Mutating an antibody Fv against a TonB C-terminal domain protein

The target is a TonB C-terminal domain-containing protein from Polaribacter butkevichii.

Target sequence: MRILIIILAILSLSETIHSQNKSEKEKIFEFENVEITPLFEKCKPKKKAEKEKKCVKKEIMNFIYENFSHLLVGELGLPAGKYELNSKFIIGKNGEILNIAVKSENLELKKEMETVLKLMPKFSRPGKVNGIAVSTEYSLPFKIYVE

Starting Fv, numbered sequentially along each chain: VH: EVQLVESGGGLVQPGRSLRLSCAASGFTISNHQMHWVRQAPGKGLEWVSGINALENYAGYADSVKGRFIISRDNAKNSLHLQMNSLRVEDTALYYCAKPIYHYDEENRMPLSVQFGVWGQGTTVTVSS VL: QSVLTQPPSVSGAPGQRVTISCTGSSSYIGAGNVVHWYQQLPGTAPKLLIYDNNKRPSGVPDRFSGSKSGTSASLAITGLQAEDEADYYCQSFDLSRSADVFGGGTRLTVL

A model of the two together, with the target as the first chain:
Amino acid sequence: MRILIIILAILSLSETIHSQNKSEKEKIFEFENVEITPLFEKCKPKKKAEKEKKCVKKEIMNFIYENFSHLLVGELGLPAGKYELNSKFIIGKNGEILNIAVKSENLELKKEMETVLKLMPKFSRPGKVNGIAVSTEYSLPFKIYVE
Amino acid sequence: EVQLVESGGGLVQPGRSLRLSCAASGFTISNHQMHWVRQAPGKGLEWVSGINALENYAGYADSVKGRFIISRDNAKNSLHLQMNSLRVEDTALYYCAKPIYHYDEENRMPLSVQFGVWGQGTTVTVSS
Amino acid sequence: QSVLTQPPSVSGAPGQRVTISCTGSSSYIGAGNVVHWYQQLPGTAPKLLIYDNNKRPSGVPDRFSGSKSGTSASLAITGLQAEDEADYYCQSFDLSRSADVFGGGTRLTVL
Repeated sequence: MRILIIILAILSLSETIHSQNKSEKEKIFEFENVEITPLFEKCKPKKKAEKEKKCVKKEIMNFIYENFSHLLVGELGLPAGKYELNSKFIIGKNGEILNIAVKSENLELKKEMETVLKLMPKFSRPGKVNGIAVSTEYSLPFKIYVE
Repeated sequence: EVQLVESGGGLVQPGRSLRLSCAASGFTISNHQMHWVRQAPGKGLEWVSGINALENYAGYADSVKGRFIISRDNAKNSLHLQMNSLRVEDTALYYCAKPIYHYDEENRMPLSVQFGVWGQGTTVTVSS
Repeated sequence: QSVLTQPPSVSGAPGQRVTISCTGSSSYIGAGNVVHWYQQLPGTAPKLLIYDNNKRPSGVPDRFSGSKSGTSASLAITGLQAEDEADYYCQSFDLSRSADVFGGGTRLTVL
């Protein structure tokens, strides 16, 4: 009876450890909270994570400005208002861009942002935790004011 | 050093065609919006055309729409303007221009772009 | 004709303040349509002077300033100097034509 209880406890602990390890490998980390910041193409490693995050946010927005066409916005004939395009994507373990989702009330603006994000270059460094590459979620707010 | 150098201007008769080129150096043109702006002799600046980096959208001023075609050649790191059915009023100095952007922490898109890099221009004269 | 209206000329003496207006309809100069300003010295390409209504690029002296109110934008030059003699253009976006637009230009003469 005592040996069987010890064996069952060992088997239960083993399954818990395996499940915890699998969950950690499959976990998606928030860009703002990941231990080692993913890096975008022009961004270099820095001692302070906040400097890295600032560079990444800036360079992602520069990519959007170069590719999201203000001329298309003019052609759409949008009513006056504020247009939000709130996007999310996953920075994969190899720096690849995955699972692009764009939330917008305007279908044409949504399609344009999806096109732009699909052509964004691979990240030069993924996020890392304990020296291990992890998937990281990036949230991208974006606003257009039409007068 | 970032530079834009225009070429391909000249004297042509009305109804003929010209192709302008803009050679970029110090940056990779495929990563940027590119624009043409012209200035008639003794007159002000007029935006002519722009193309985004992805090349999925191009815009034209009403005065040239249907006659001019903006394009780029990324292998040559160059911007082009095909000008068909030229008119006397197309006579101008043609500038190649590149926007610059300043990061906005609220991630706002301005509807007007700022032209921070200009070439020296190439002259097109349309005359009989 | 430009949809952005500038006075054709302004003048001032050295050390004085001058302003250059840029006026459009409400659809061209609004909260989403920022105004940029360019200086063009004789025989040269335009140079970005003010961006996003009131911001200066590196290397532009602080005696140049911009503002926007309603459908009007203004470029102010204080401590006027001889080298400020140039043509000045405002620029924005014409939403109805989906086109970038320049003002007609203002020639500044330093007396």

All structures here are predictions, and every outcome comes from comparing modelled interfaces rather than from measurement.

Step 1. What do heavy Y101H and light L95I do to the starting design?

Result: Predicted binding is unchanged. Histidine still lies against target Y65 and E66, trading tyrosine's hydrogen bond to the Y65 backbone for one to E66. Light I95 settles against target V146, while heavy Q33 loses its packing with target E66. These exchanges seem to balance, and the start remains the running best.

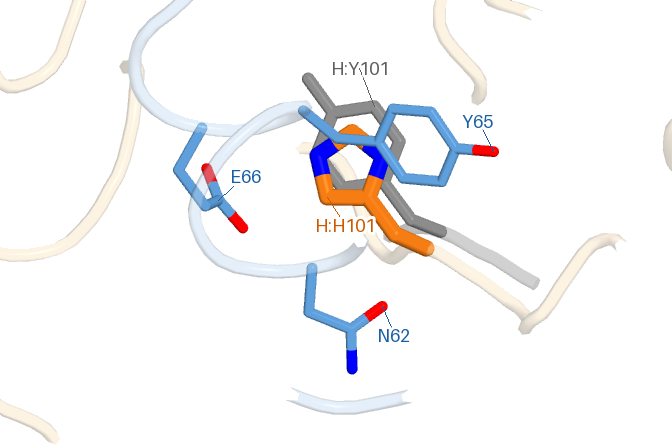
Heavy Y101H beside target N62, Y65 and E66, with the old side chain gray, the new one orange and target residues blue. These views use one predicted model apiece and draw its polar contacts as dashes; the discussion ignores those that don't recur across predictions.

Step 2. How does the design fare with heavy L111A and light G32N?

Result: By the model, it is about as likely to bind. Alanine is too short to reach target V73 as leucine does, but asparagine gives light position 32 a side chain that meets target Y145 and hydrogen-bonds to E147. The gain may offset the loss. Neither mutation is kept.

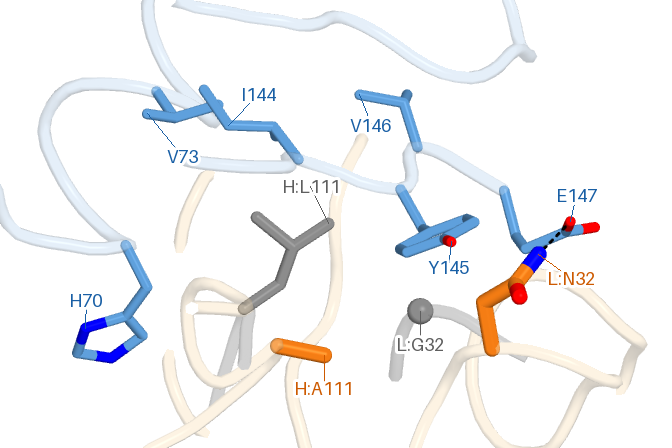
Light G32N and heavy L111A with target H70, V73 and I144 to E147.

Step 3. What if heavy Y101H is paired with light A31G?

Result: No real effect is expected, and the start stands. Here histidine rests against target N62 and E66, without the bond to Y65. Light G31 gives up alanine's packing with target E147 but keeps the backbone hydrogen bond, which needs no side chain.

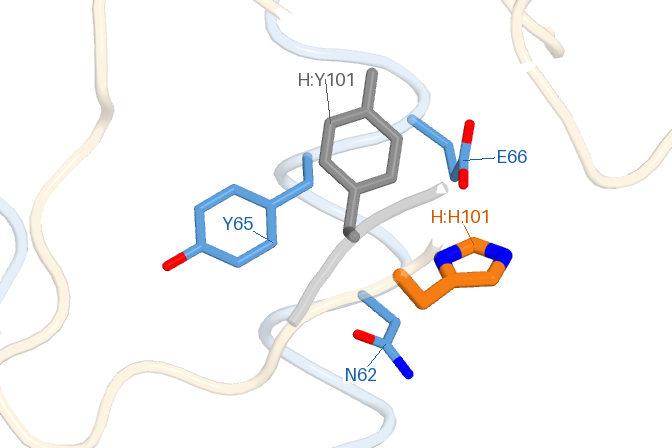
Heavy Y101H near target N62, Y65 and E66.

Step 4. What follows from heavy N107M and light A31K?

Result: Predicted binding stays level, so both are set aside. Methionine loses asparagine's hydrogen bond to the backbone of target P141, yet still covers M61 and P141 and pairs with the K143 backbone. Light K31 adds contact with target Y145 and holds its backbone bond to E147. Both positions bond through their main chains, which may explain the tolerance.

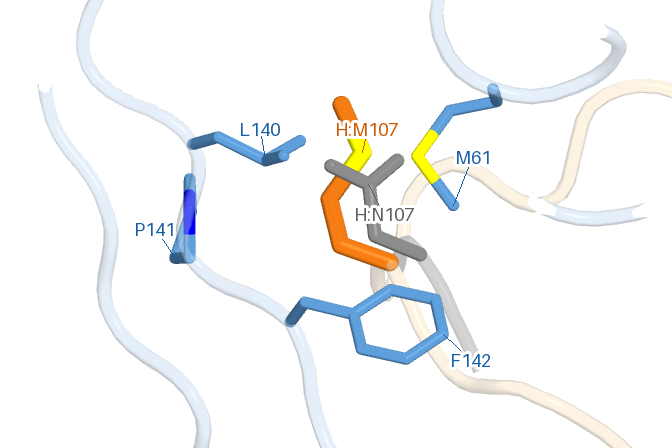
Heavy N107M with target M61, L140, P141 and F142.

Step 5. What is the effect of heavy V113Y with light F93A?

Result: The pair is expected to hurt and is dropped. The ring of light F93 covers target H70, L71 and G74, whereas alanine only grazes H70. Heavy Y113 keeps target H70 and adds Y65. Uncovering the helix surface is a plausible cost, though the bulkier tyrosine could also contribute.

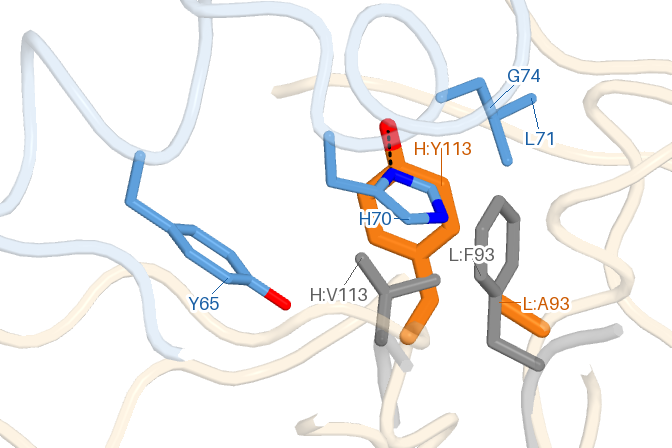
Heavy V113Y and light F93A with target Y65, H70, L71 and G74.

Step 6. How do heavy E55R and heavy E106D affect the design?

Result: Predicted binding is improved, and both enter the running best. Heavy E55 has no lasting contact, but arginine lies along target N67, T115 and L119, forms a salt bridge with E112 and bonds to N67 through its backbone. A long, positive side chain suits this partly acidic, partly nonpolar surface. Heavy position 106 only brushes target K143 either way, so arginine is the likelier cause.

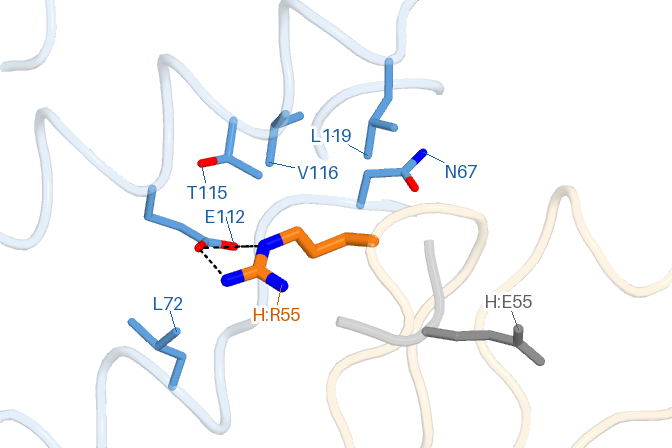
Heavy E55R, with the old binder laid onto the new pose, among target N67, L72, E112, T115, V116 and L119.

Step 7. What do heavy N31D and light S26K do?

Result: They are expected to neither help nor hurt, and are not kept. Heavy N31 only skims target E66, while aspartate forms a salt bridge with target K42. Light K26 finds no stable partner, and light G32 loses its bond to target E147. The bridge may be offset by that loss, or worth little in competition with water.

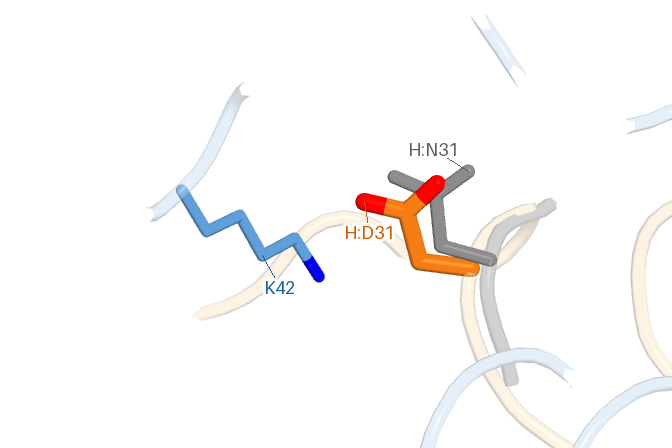
Heavy N31D beside target K42.

Step 8. What happens with heavy R108P and light L95R?

Result: Predicted binding is unchanged, as is the running best. Proline stays against target K143 and Y145 but loses the backbone bond to Y65, consistent with its lack of an amide hydrogen. Light R95 reaches farther than leucine and bonds to the backbones of target L78 and E147, perhaps compensating.

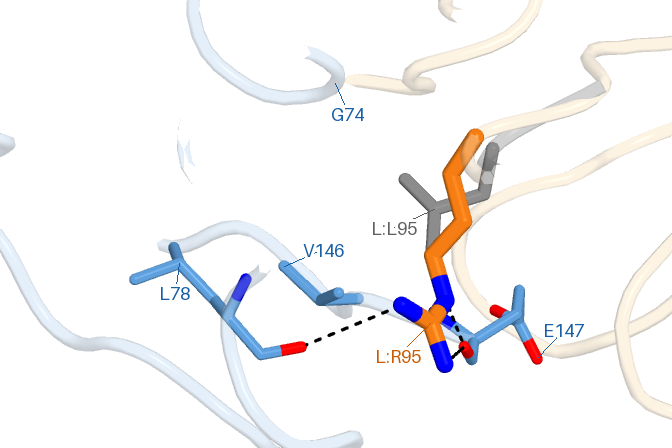
Light L95R with target G74, L78, V146 and E147.

Step 9. How does heavy R55E fare together with light L95I?

Result: This design is less likely to bind, by the model, and is discarded. Glutamate loses all of arginine's contacts and carries the same charge as target E112. Light I95 meets target V146, as in the neutral step 1. Since heavy D106 is still present, this strengthens the inference that heavy R55 drives the gain in step 6.

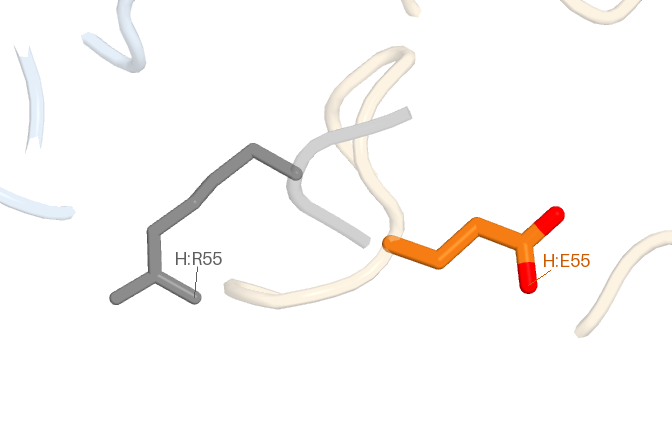
Heavy R55E, with the old binder laid onto the new pose and no target residue close enough to draw.

Step 10. What comes of heavy R108Q and heavy L111H?

Result: Predicted binding holds steady, and neither is adopted. Glutamine keeps contact with target K143 and Y145, though the backbone bond to Y65 goes. Histidine leaves leucine's partners, target V73 and I144, for Y145. Neither arginine's charge nor leucine's exact fit appears essential.

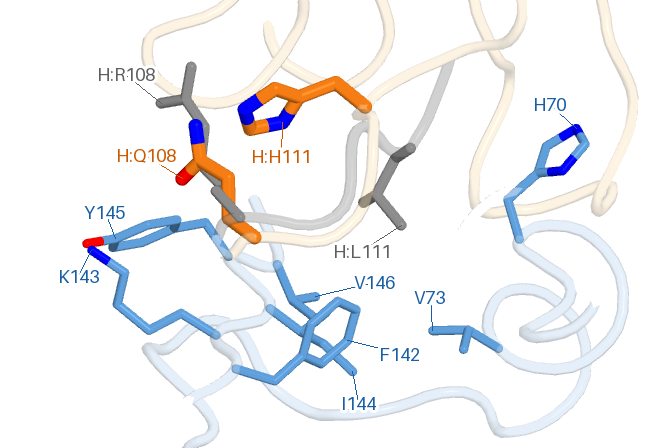
Heavy R108Q and L111H with target H70, V73 and F142 to V146.

Step 11. What is the effect of heavy N52L and heavy A53S?

Result: Predicted binding is reduced, so the running best stands. Leucine cannot make asparagine's hydrogen bond to the backbone of target N67 and moves against S69 and L72. Serine preserves alanine's contacts with target E66. Heavy R55 also loses its bond to target N67, and heavy Y101 its bond to target Y65. This suggests leucine disturbs a polar network, though it is not tested alone.

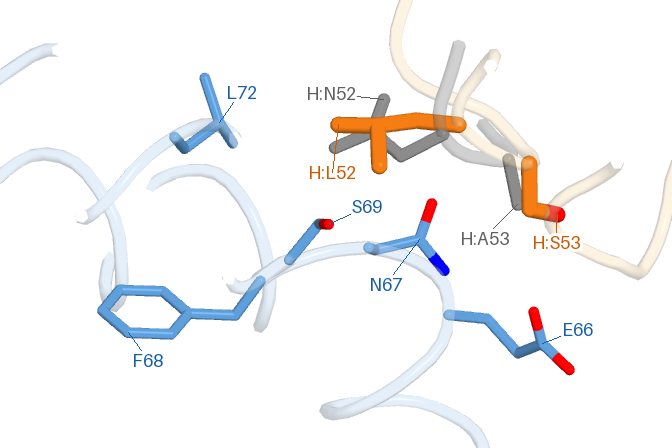
Heavy N52L and A53S with target E66 to S69 and L72.

Step 12. What if heavy Y101H is combined with heavy P110Y?

Result: By the model, the design is more likely to bind, and it becomes the running best. Histidine bonds to target E66 instead of Y65, as in step 1. Heavy position 110 shifts from target Y65 to Y145, and neighbouring heavy M109 gains a backbone bond with target Y145 and contact with Y65. Replacing proline may free the loop to pair further along the target strand. The earlier neutral results with Y101H point toward P110Y, but the two could act together.

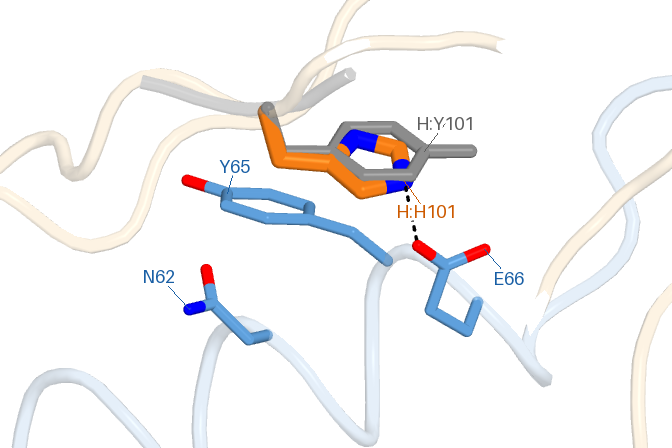
Heavy Y101H alongside target N62, Y65 and E66.

Step 13. How do heavy H101E and light I29H fare?

Result: Binding is predicted to be much the same, and both are left out. Glutamate exchanges histidine's contacts with target Y65 and E66 for a salt bridge to K42, but it also approaches target E59, whose like charge may cancel the benefit. Light position 29 goes from no stable contact to just grazing target E147.

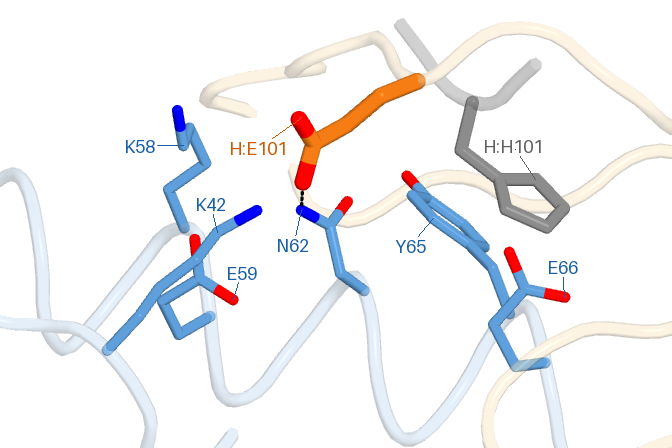
Heavy H101E with target K42, K58, E59, N62, Y65 and E66.

Step 14. What do heavy N31Y and heavy D106Q do?

Result: Predicted binding is unchanged, and neither is carried forward. Before and after, heavy position 31 only skims target E66, and heavy position 106 only skims target K143. Both seem too peripheral for these mutations to matter.

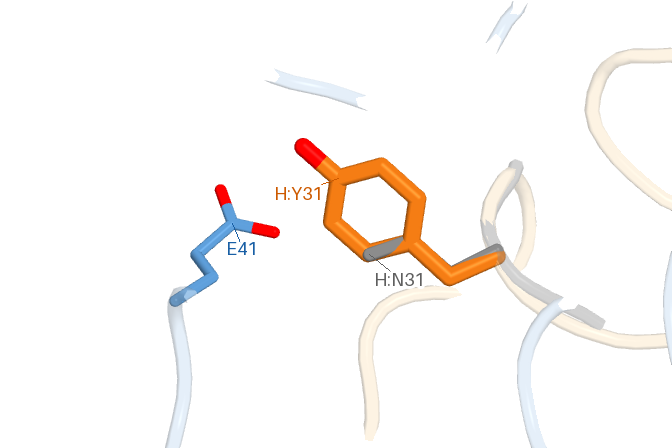
Heavy N31Y near target E41.

Step 15. What follows from heavy R108T and light D100E?

Result: The model finds binding about equally likely, so the running best stays. Threonine retains the backbone bond to target Y65 and contact with Y145, and also meets K143. Light E100 hydrogen-bonds to target H70 as aspartate does, suggesting either acid can serve.

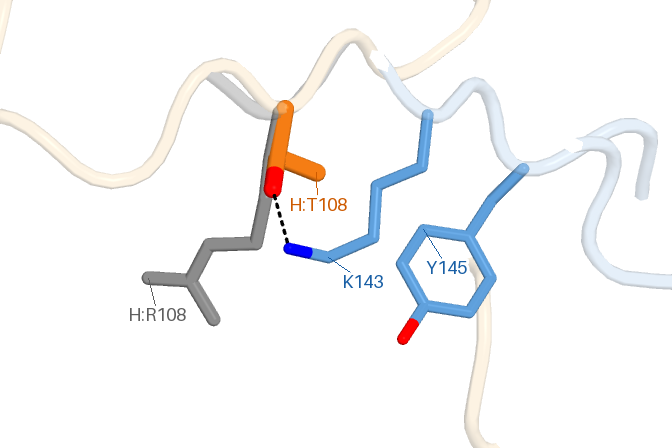
Heavy R108T beside target K143 and Y145.

Step 16. What if heavy R108T comes with heavy L111S?

Result: The expected effect is neutral, and the pair is not kept. Serine gives up leucine's packing against target H70, V73, I144 and V146 but hydrogen-bonds to the Y145 and E147 backbones. Threonine adds a bond to target K143. New polar contacts apparently make up for lost nonpolar ones.

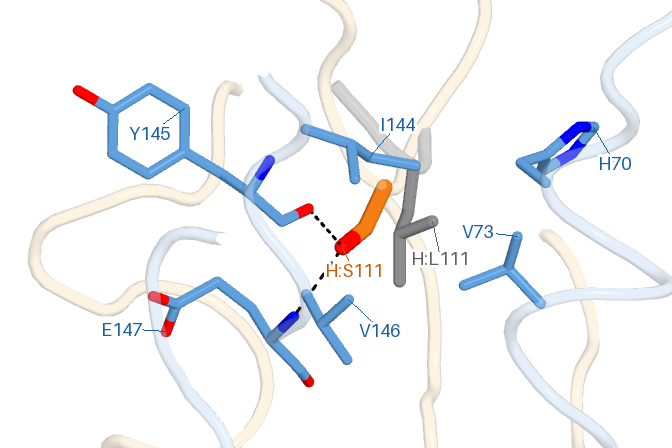
Heavy L111S with target H70, V73 and I144 to E147.

Step 17. How does the design respond to heavy A53K and heavy M109Q?

Result: Predicted binding is greatly reduced, and both are rejected. Methionine sits in a largely hydrophobic pocket of target Y65, F68, H70, F142 and I144. Glutamine keeps the backbone pairing and bonds to the F68 backbone, but fits closely against only Y65 and F142. Lysine loses alanine's backbone bond to target E66 and shifts to N67, to which heavy R55 no longer hydrogen-bonds. Burying a polar amide and crowding the loop at heavy position 53 could each be costly, and this step cannot separate them.

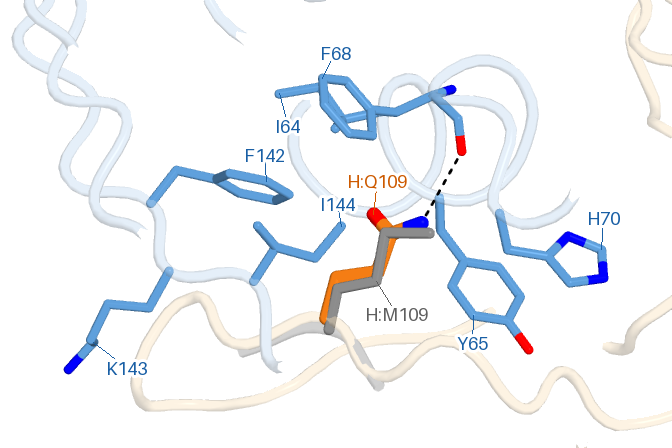
Heavy M109Q among target I64, Y65, F68, H70 and F142 to I144.

The overall best is the design from step 12, carrying heavy E55R, Y101H, E106D and P110Y. By the model, it is far more likely to bind than the start.

Final sequence: VH: EVQLVESGGGLVQPGRSLRLSCAASGFTISNHQMHWVRQAPGKGLEWVSGINALRNYAGYADSVKGRFIISRDNAKNSLHLQMNSLRVEDTALYYCAKPIHHYDEDNRMYLSVQFGVWGQGTTVTVSS VL: QSVLTQPPSVSGAPGQRVTISCTGSSSYIGAGNVVHWYQQLPGTAPKLLIYDNNKRPSGVPDRFSGSKSGTSASLAITGLQAEDEADYYCQSFDLSRSADVFGGGTRLTVL

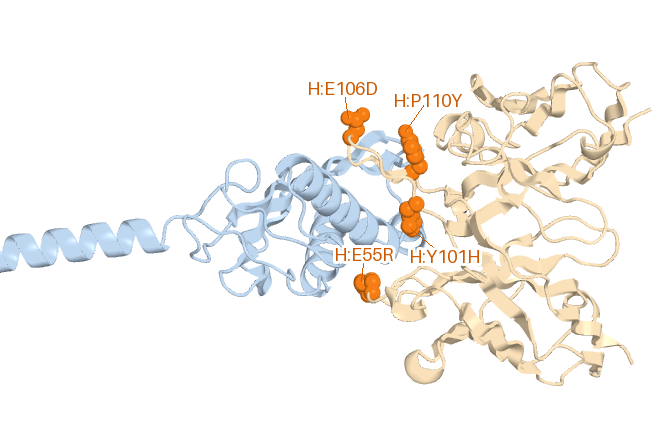
The whole final complex, with the target pale blue, the binder pale orange and side chains that differ from the start as orange spheres.

Against this target, the predictions favor a long, positive side chain at heavy position 55, facing target E112, and a heavy-chain loop whose backbone pairs with target K143 and Y145. In that loop they favor hydrophobic M109 in the pocket between helix and strand, and aromatic Y110 against target Y145, accompanied by H101. Polar heavy N52 and small heavy A53 appear to suit target E66 and N67, while aromatic light F93 covers target H70 and G74. Because the mutations come in pairs, these individual roles are inferences.

Heavy positions 31, 101, 106, 107, 108 and 111 tolerate the replacements tried, and salt bridges to target K42 bring no net predicted gain. The predictions argue against an acid at heavy 55, a nonpolar residue at heavy 52, a long charged one at heavy 53, a polar one at heavy 109, and removing the ring at light 93 while enlarging heavy 113.